Target, a DUF732 domain-containing protein from Geodermatophilus sabuli: MPIPAPGQTEAEARDEAYLRILAQRPNLSTDATRLFDLADVTCRGFVTGGTGEDVAADLLDRGLSGADASFVAALATYAYCPLFFEDVVYL

Starting binder, an antibody Fv: VH: EVQLQQSGTVLARPGTSVKMSCKASGYTFTSYLIHWVKQRPGQGLEWIGSINPKNGKTNYKQKFKGKAKLTAVTSASTAYMEVNSLTNEDSAVYYCTRDGTLDGVSYWGQGTLVTVSA VL: DIQMTQTTSSLSASLGDRVTIGCRASQDVGNFLNWYQQKPDGAVRLLIYYADNLASGVPSRFSGSGSGTHFSLTISNLEQEDIGTYFCHQLLRRPHTFGSGTKLEIK

A model of the two together, with the target as the first chain:
């Protein structure tokens, strides 16, 4: 997705962009493991047949505000499961 | 290199239908949505809808539901849009796109001009 | 629907000028806002993605700023090749919507 630096894979460039963009939101954790877990929750939710509402509920259960849940779902799908980007719901 | 190649200009009469194509190359067709965008002469860009080429799921802007039909043939890496019951309002350039992403690249077809005249 | 408003429909400027084109969203779109240039021949290219990131191959005299509902595209040191129409585009919520465009002409 992002253009990789020399010696960087596309996956590494995408992960870096995901973390960089989420770091701009003041109320989200900066812990990379937690942020990637949120992406995994989002994409696995859609892949297993969940709706946008199901994914939003899972993110809220993990302590995100409605606005942050929507943002995380949008960015995670955009980065990691783009086929589901338009299934995201906005809270 | 990623390319979206669209079918050629269509001259059509009112009341008929047109089906246009968007052939993708340079990437895995079933991994990204294809969007369609309308531009009437002298006007801005208007999103028509999208198709998930892996499972055929579509989303349409409300005004285009029943007017446009989006399909995809995965074996040909080609998306299609059919616009029915043509009127003068349908005269436009139609673009297919594979969305912009975090990689800083957006892919647009060259456009298909449709002219509807009596 | 999220309405994208570009209040300036056309703009005439001189080579070397700096111009700023504004775009407002009727609802918060976060940073999911791209800027596109449409050349006179109809070709469209991405200039700015995710509000303020320069797209691949785009000259550094282009820049984007803003978030949420207020966004700007700035073009410094205008060149003849910058003739065209500039669109903002939100892609957070369906239907994805474009601004009405700002046509740029060089004197």
């Amino acid at each position: 997705m992002p253009i990789p630096a020399p010696g960087q894979t596309e996956a590494e460039a995408r992960d870096e962009a995901y973390l960089r963009i989420l770091a701009q939101r003041p109320n989200l954790s900066t812990d990379a493991t937690r942020l990637f877990d949120l992406a995994d929750v989002t994409c696995r939710g859609f892949v297993t047949g969940g709706t946008g509402e199901d994914v939003a509920a899972d993110l809220l259960d993990r302590g995100l505000s409605g606005a942050d849940a929507s943002f995380v779902a949008a960015l995670a799908t955009y980065a990691y499961c783009p086929l589901f980007f338009e299934d995201v719901v906005y809270l | 290199e990623v390319q979206l190649q669209q079918s050629g200009t269509v001259l059509a009469r009112p009341g008929t239908s047109v089906k246009m194509s968007c052939k993708a190359s340079g990437y895995t067709f079933t991994s990204y949505l294809i969007h369609w965008v309308k531009q009437r002469p002298g006007q801005g860009l208007e999103w028509i809808g999208s198709i998930n080429p892996k499972n055929g799921k579509t989303n349409y802007k409300q005004k285009f539901k029943g007017k446009a039909k989006l399909t995809a043939v995965t074996s040909a890496s080609t998306a299609y849009m059919e616009v029915n019951s043509l009127t003068n309002e349908d005269s436009a350039v139609y673009y297919c796109t594979r969305d912009g992403t975090l990689d800083g690249v957006s892919y647009w077809g060259q456009g298909t001009l449709v002219t509807v005249s009596a | 629907d999220i309405q994208m408003t570009q209040t300036t429909s056309s703009l005439s400027a001189s080579l070397g000028d700096r111009v700023t084109i504004g775009c407002r969203a009727s609802q918060d779109v976060g940073n999911f806002l791209n800027w596109y240039q449409q050349k006179p021949d109809g070709a469209v290219r991405l200039l700015i993605y995710y509000a303020d990131n320069l797209a691949s191959g785009v000259p550094s005299r282009f820049s984007g700023s803003g978030s949420g509902t207020h966004f700007s595209l700035t073009i410094s040191n205008l060149e003849q090749e910058d003739i065209g129409t500039y669109f903002c585009h939100q892609l957070l919520r369906r239907p994805h919507t474009f601004g009405s465009g700002t046509k740029l002409e060089i004197k």

The site is mostly helical. It includes a largely nonpolar stretch from target F71 to F85, the acidic E86 and D87, residues from E10 to I21, and loop residues at the N-terminus and Y90. Binder residues are marked VH or VL and numbered sequentially along each chain; unmarked residues are the target's. All structures and binding effects here come from computation, not experiment.

## Round 1: VH G104A

After VH G104A, in CDR-H3, does the binder hold the target more or less avidly? Apparently neither; predicted binding looks unchanged.

The glycine has no steady contact. Alanine forms a backbone hydrogen bond with target M1, while neighboring VH D103 loses touch with P2. A bond to a chain end, which is often mobile, may be worth little. The edit is not kept.

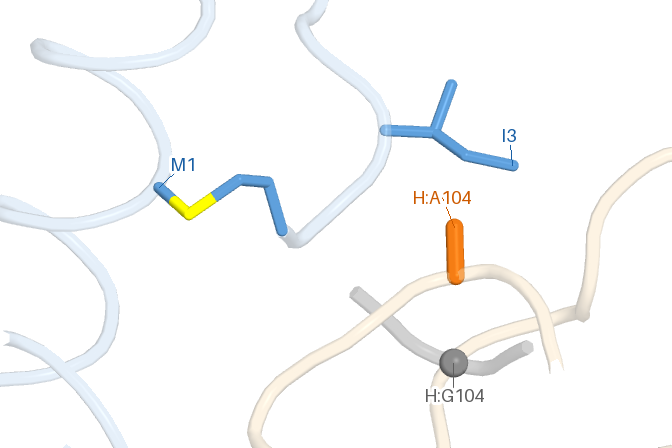
VH G104A near target M1 and I3, with the old side chain gray, the new one orange and target residues blue. Each close-up shows one of several predicted models, with close polar atoms joined by dashes; the text goes by what most predictions agree on, which may be fewer bonds.

## Round 2: VL L92M

Which way does VL L92M, in CDR-L3, shift affinity? Upward; predicted affinity rises.

Both side chains rest against target Y90, though methionine gives up leucine's backbone hydrogen bond to it. Meanwhile, VH T101 gains contact with P82 and VH L102 forms a backbone bond with Y78. Flexible methionine may fit the aromatic ring more comfortably and let CDR-H3 settle. The edit is kept.

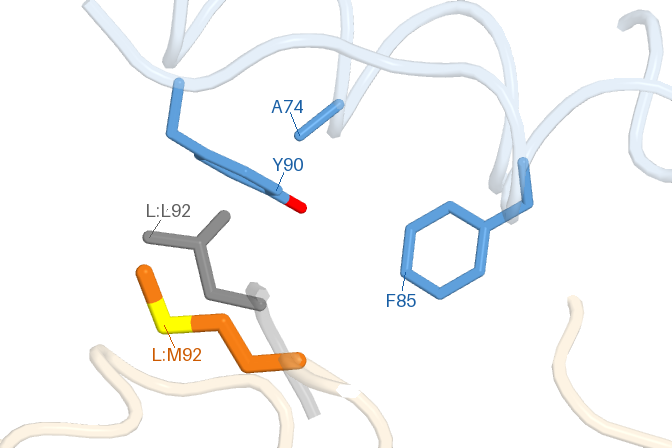
VL L92M with target A74, F85 and Y90.

## Round 3: VH L33N

Is VH L33N, in CDR-H1, good or bad for binding? Good, the model predicts.

Leucine lies against target L83 and E86. Asparagine still touches L83 and adds hydrogen bonds to the backbone of P82 and L83, which leucine's side chain cannot make. These seem to outweigh the bonds that VH S50 and VH N59 lose to E86. The edit carries forward.

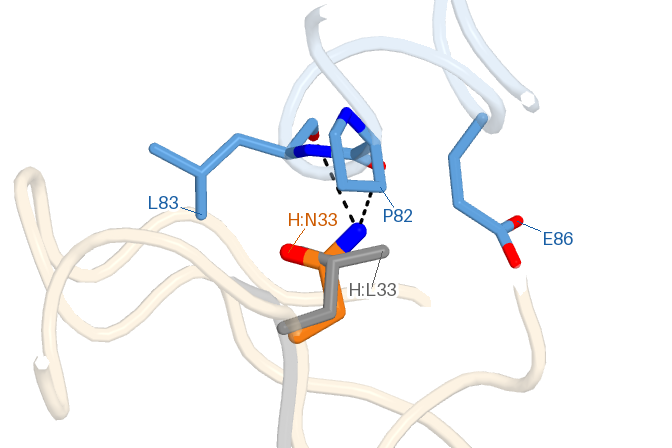
VH L33N with target P82, L83 and E86.

## Round 4: VH L102R

Is the binder worse after VH L102R, in CDR-H3, than the best design so far? Yes, it is predicted to bind far worse.

Leucine nestles among target A17, Y18, I21, L75, Y78 and A79. With arginine, the model cannot place the binder reliably, so there are no new contacts to read. A long, charged side chain probably suits this nonpolar hollow poorly. Leucine stays.

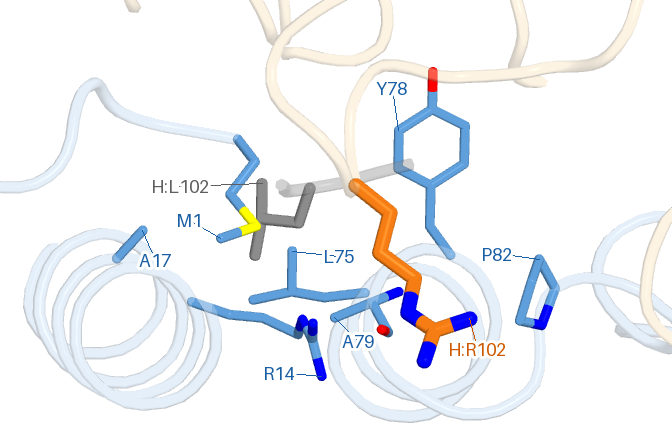
VH L102R with target residues including A17, L75, Y78 and A79.

## Round 5: VH D99T and VL H96N

With VH D99T in CDR-H3 and VL H96N in CDR-L3, is binding more or less avid? Less avid, the prediction suggests.

VH D99 only grazes target P82, and threonine makes no lasting contact. VL H96 hydrogen-bonds to E86, whereas the shorter asparagine hardly reaches it, and VL R94 loses its salt bridge there too. A looser hold on E86 is a plausible cause, but the edits cannot be separated. Both are dropped.

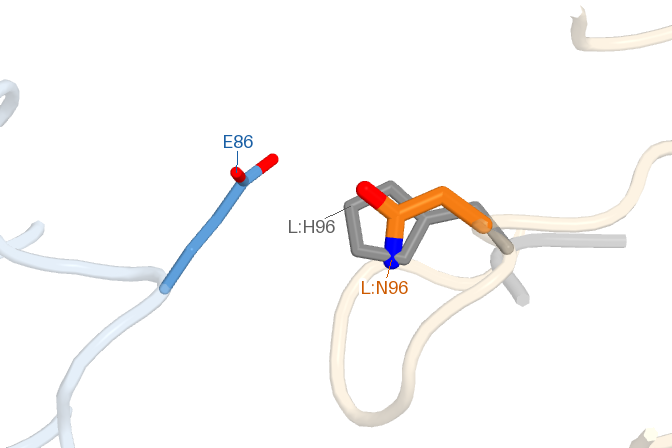
VL H96N with target E86.

## Round 6: VL Y50G

In which direction does VL Y50G, in CDR-L2, move affinity? Neither; predicted affinity is about the same.

Glycine gives up the tyrosine's contacts with target I21 and L75. However, VL N31 now meets I21 and VL F32 reaches F71, so neighbors may compensate for the missing ring. The edit is not kept.

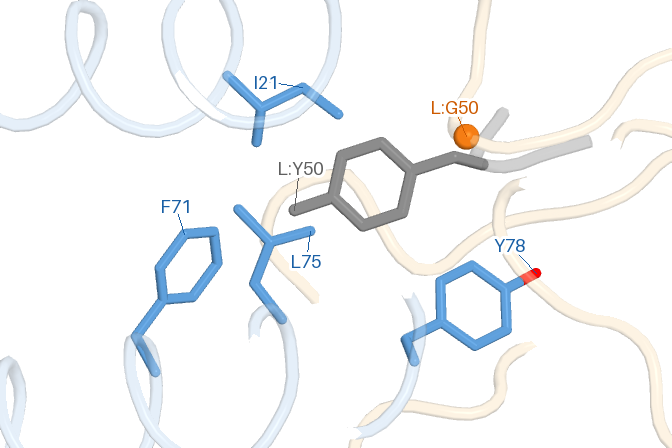
VL Y50G with target I21, F71, L75 and Y78.

## Round 7: VH Y32W and VL F32Y

Are VH Y32W and VL F32Y, in the first CDR of each chain, good or bad for binding? Very bad, by prediction.

Tryptophan keeps the contact with target P82 and adds R14. The new VL tyrosine keeps A74, Y78 and F85 and hydrogen-bonds to the backbone of L75. These gains do not explain the drop. Extra bulk or a buried hydroxyl could be costly, but neither edit is tested alone. Both are discarded.

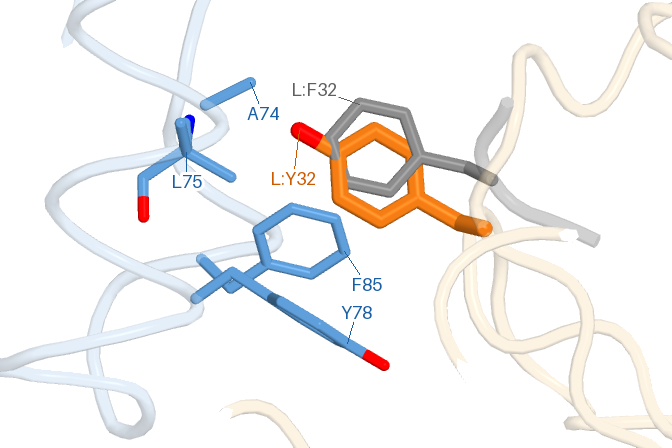
VL F32Y with target A74, L75, Y78 and F85.

## Round 8: VL F32I and VL N53D

Do VL F32I and VL N53D, the latter in CDR-L2, make a worse binder than the best design so far? Yes, a much worse one in the model.

Isoleucine only brushes target A74 and Y90, giving up the ring's packing. Aspartate turns a hydrogen bond with R20 into a salt bridge, while VL H96 loses its bond to E86 and VH L102 loses I21. The new charge pair, possibly weakened by water, does not rescue the combination. Neither edit stays.

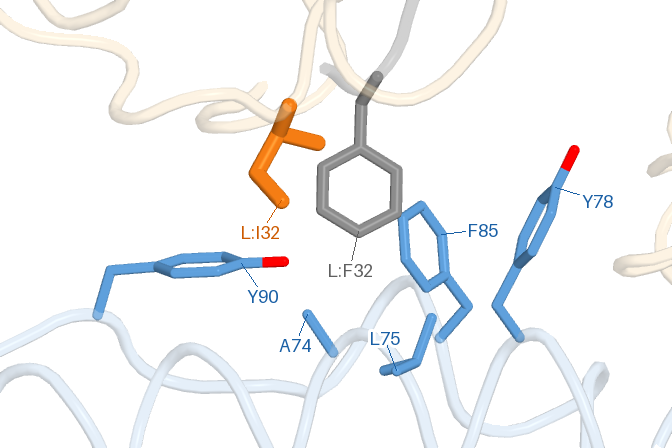
VL F32I with target A74, L75, Y78, F85 and Y90.

## Round 9: VL F32V

After VL F32V alone, does the binder bind more or less avidly? Neither, it seems; computed binding holds level.

Valine makes only glancing contact with target F85 and Y90. Elsewhere, VH S50 and VH N59 regain their bonds to E86, and VL Y50 meets Y78, perhaps offsetting the loss. The ring thus looks dispensable, so its removal alone may not explain round 8. Phenylalanine remains.

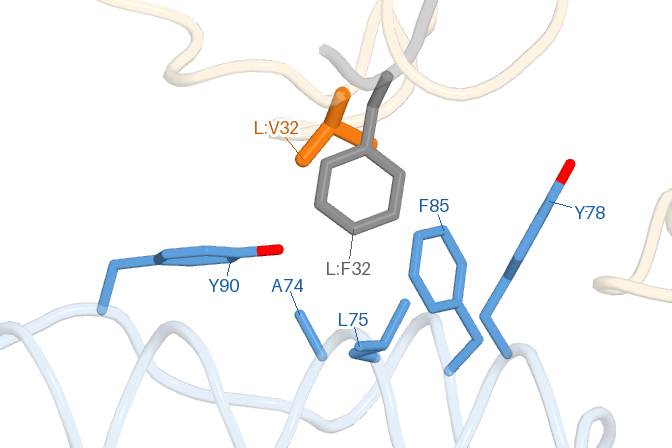
VL F32V with target A74, L75, Y78, F85 and Y90.

## Round 10: VH L102F

Which way does VH L102F shift affinity? Downward; predicted affinity drops.

Phenylalanine keeps target A17, I21, Y78 and A79 and reaches P2 and R14, but loses Y18 and L75. Its backbone bonds to M1 instead of Y78. The larger ring seems to sit differently in the hollow, suggesting that shape matters as well as nonpolar character. The edit is dropped.

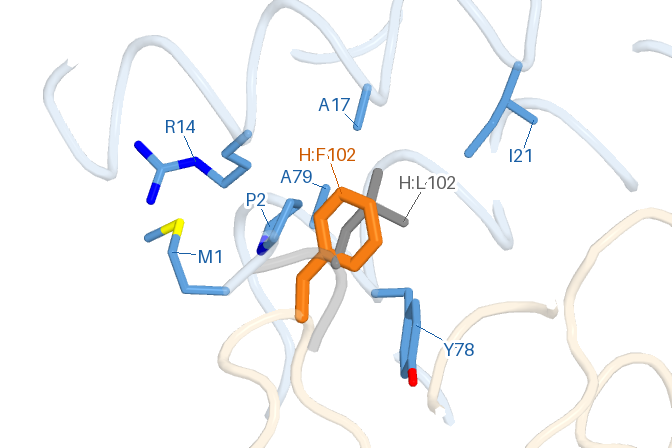
VH L102F with target residues including P2, R14, A17, I21, Y78 and A79.

## Round 11: VH T101I and VL F32M

Good or bad for binding: VH T101I, in CDR-H3, with VL F32M? Bad, and by a wide predicted margin.

Isoleucine loses threonine's contact with target P82 and scarcely meets Y78. Methionine keeps A74 and F85 but trades Y78 for F71. The binder shifts on the target, VH L102 loses Y18 and I21, and VL H96 loses its bond to E86. Either edit could drive this displacement, and neither is kept.

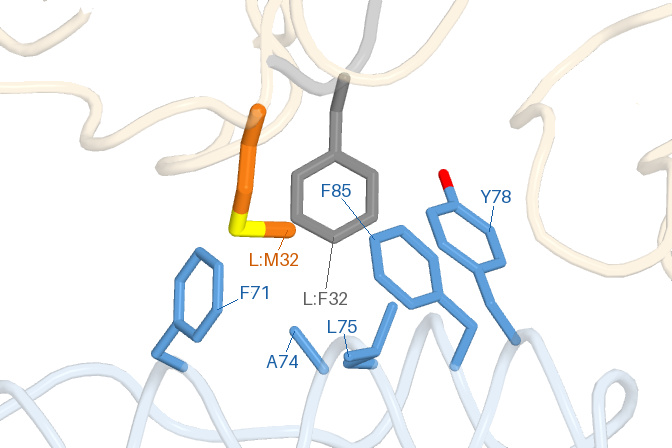
VL F32M with target F71, A74, L75, Y78 and F85.

## Round 12: VH T101Y

Does VH T101Y leave the binder worse than the best design so far? Yes, it is expected to bind worse.

Like isoleucine, tyrosine gives up target P82 and only skims Y78. VL F32 and VL L91 also lose contact with Y78. The position may have room only for a compact side chain, so threonine stays.

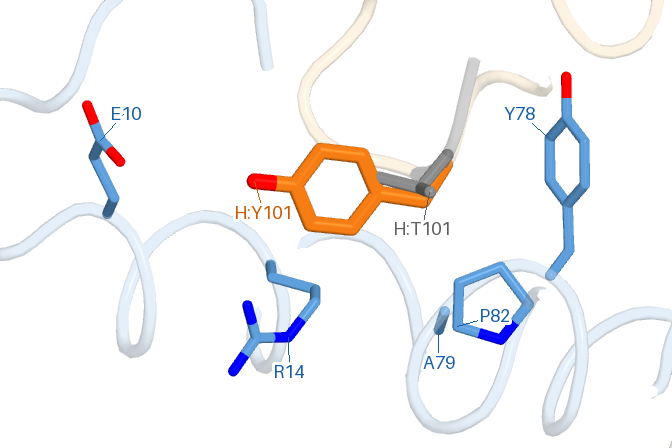
VH T101Y with target E10, R14, Y78, A79 and P82.

## Round 13: VH Y32G and VL F32L

After VH Y32G and VL F32L, is the target bound more or less avidly? Far less avidly, the model suggests.

The original rings cover target P82 on one side and A74, Y78 and F85 on the other. Without them, no dependable binding arrangement emerges. Since valine is tolerated at VL 32, suspicion falls on the VH glycine, though leucine or the pairing could be responsible. Both edits are dropped.

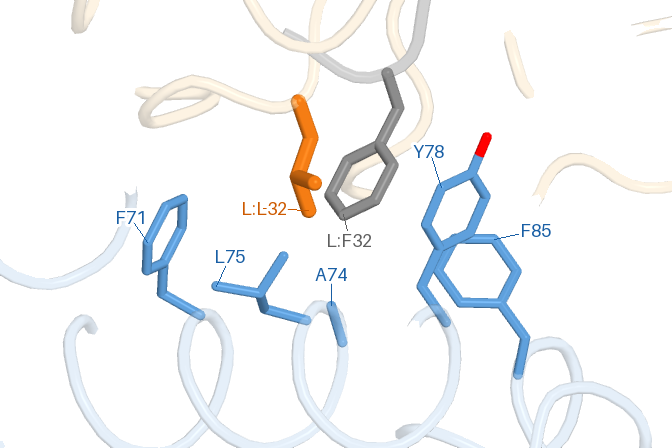
VL F32L with target F71, A74, L75, Y78 and F85.

## Round 14: VL N53L and VL R94K

Where do VL N53L and VL R94K, the latter in CDR-L3, take affinity? Upward; predicted affinity rises sharply.

Leucine exchanges a hydrogen bond with target R20 for nonpolar contact with M1 and P2. Lysine keeps arginine's hydrogen bond to the E86 backbone but loses its packing and salt bridge. VL Y50 also gains Y78. Covering the nonpolar N-terminus may help, as may the slimmer lysine, but the credit cannot be divided. Both carry forward.

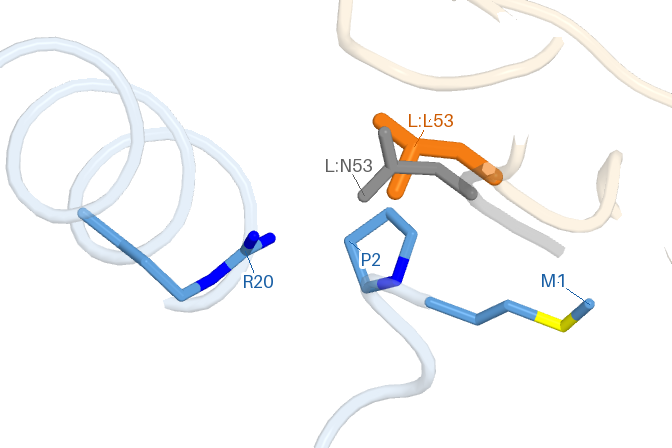
VL N53L with target M1, P2 and R20.

## Round 15: VH D99M and VH L102V

Are VH D99M and VH L102V good or bad for binding? Very bad, according to the model.

Neither residue at VH 99 holds a steady target contact. Valine keeps leucine's contacts with target Y78 and A79 but swaps Y18 for R14, while VL L53 loses P2. Valine may underfill the hollow, or methionine may disturb the loop's shape. Neither is kept.

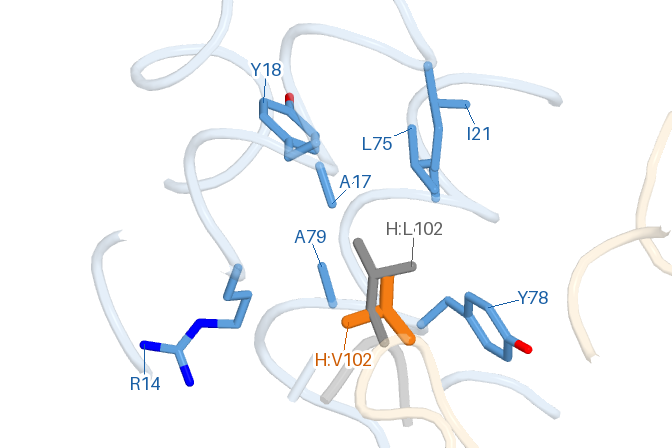
VH L102V with target residues including R14, Y18, Y78 and A79.

## Round 16: VH G104A and VL R93L

Is the binder worse than the best design so far after VH G104A and VL R93L, in CDR-L3? No, it is predicted to bind better.

Leucine lies against target Y90 as arginine does, but without a charge. Alanine only grazes M1, while neighboring VH D103 gains a salt bridge with R14 and VH L102 reaches P2. Alanine alone is neutral in round 1, which hints at a role for leucine, but the surrounding design has since changed. Both edits are kept.

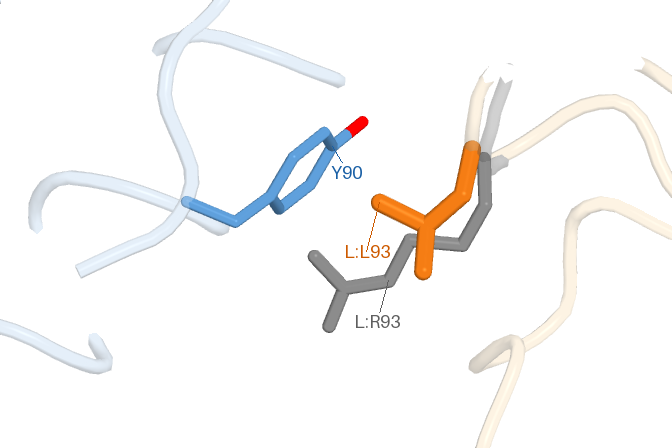
VL R93L with target Y90.

## Round 17: VL K94F

After VL K94F, does the binder bind more or less avidly? Much less avidly, the prediction says.

Phenylalanine rests against target E86 but cannot make lysine's hydrogen bond to its backbone. VH N33 also loses its bond to the P82 backbone. This acidic spot appears to favor a positively charged hydrogen-bond donor, which both arginine and lysine supply. Lysine stays.

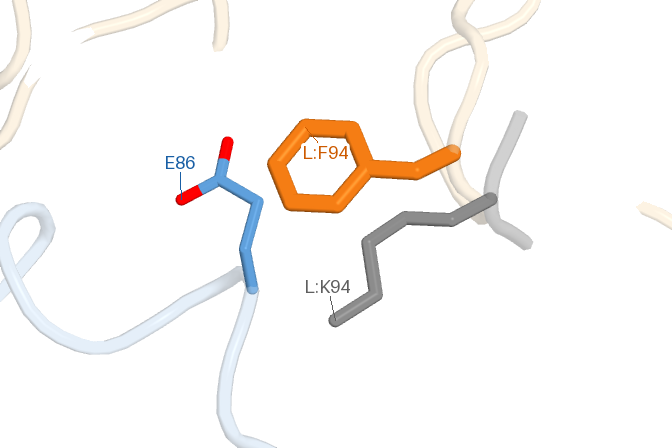
VL K94F with target E86.

## What this target wants

The best design overall comes from round 16 and is predicted to bind far better than the start. It carries VH L33N and G104A, plus VL N53L, L92M, R93L and R94K.

Final design: VH: EVQLQQSGTVLARPGTSVKMSCKASGYTFTSYNIHWVKQRPGQGLEWIGSINPKNGKTNYKQKFKGKAKLTAVTSASTAYMEVNSLTNEDSAVYYCTRDGTLDAVSYWGQGTLVTVSA VL: DIQMTQTTSSLSASLGDRVTIGCRASQDVGNFLNWYQQKPDGAVRLLIYYADLLASGVPSRFSGSGSGTHFSLTISNLEQEDIGTYFCHQLMLKPHTFGSGTKLEIK

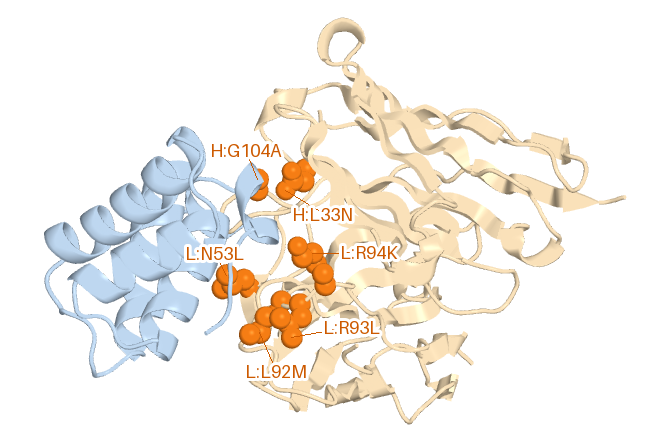
The final complex, with the target pale blue, the binder pale orange and side chains that differ from the start as orange spheres.

The predictions favor leucine at VH 102, in the hollow formed by target A17, Y18, Y78 and A79, with compact threonine at VH 101 against P82. They favor polar partners along the P82–E86 stretch: asparagine at VH 33 and lysine at VL 94 for the backbone, and histidine at VL 96 for E86. VH K57 and VH D103 pair with D87 and R14, though neither is tested by an edit.

Against Y90, the favored design has nonpolar methionine and leucine at VL 92 and 93. Its leucines at VL 53 and 93 arrive only in paired edits, so their individual value is uncertain. The rings at VL 32 and VL 50 each appear replaceable by a smaller residue, while tyrosine at VH 32 is the cautious choice.

The predictions argue against arginine or phenylalanine at VH 102, bulk at VH 101 and a nonpolar ring at VL 94. They also caution against judging an edit by one new hydrogen bond or salt bridge, since designs that gain one can still fare much worse.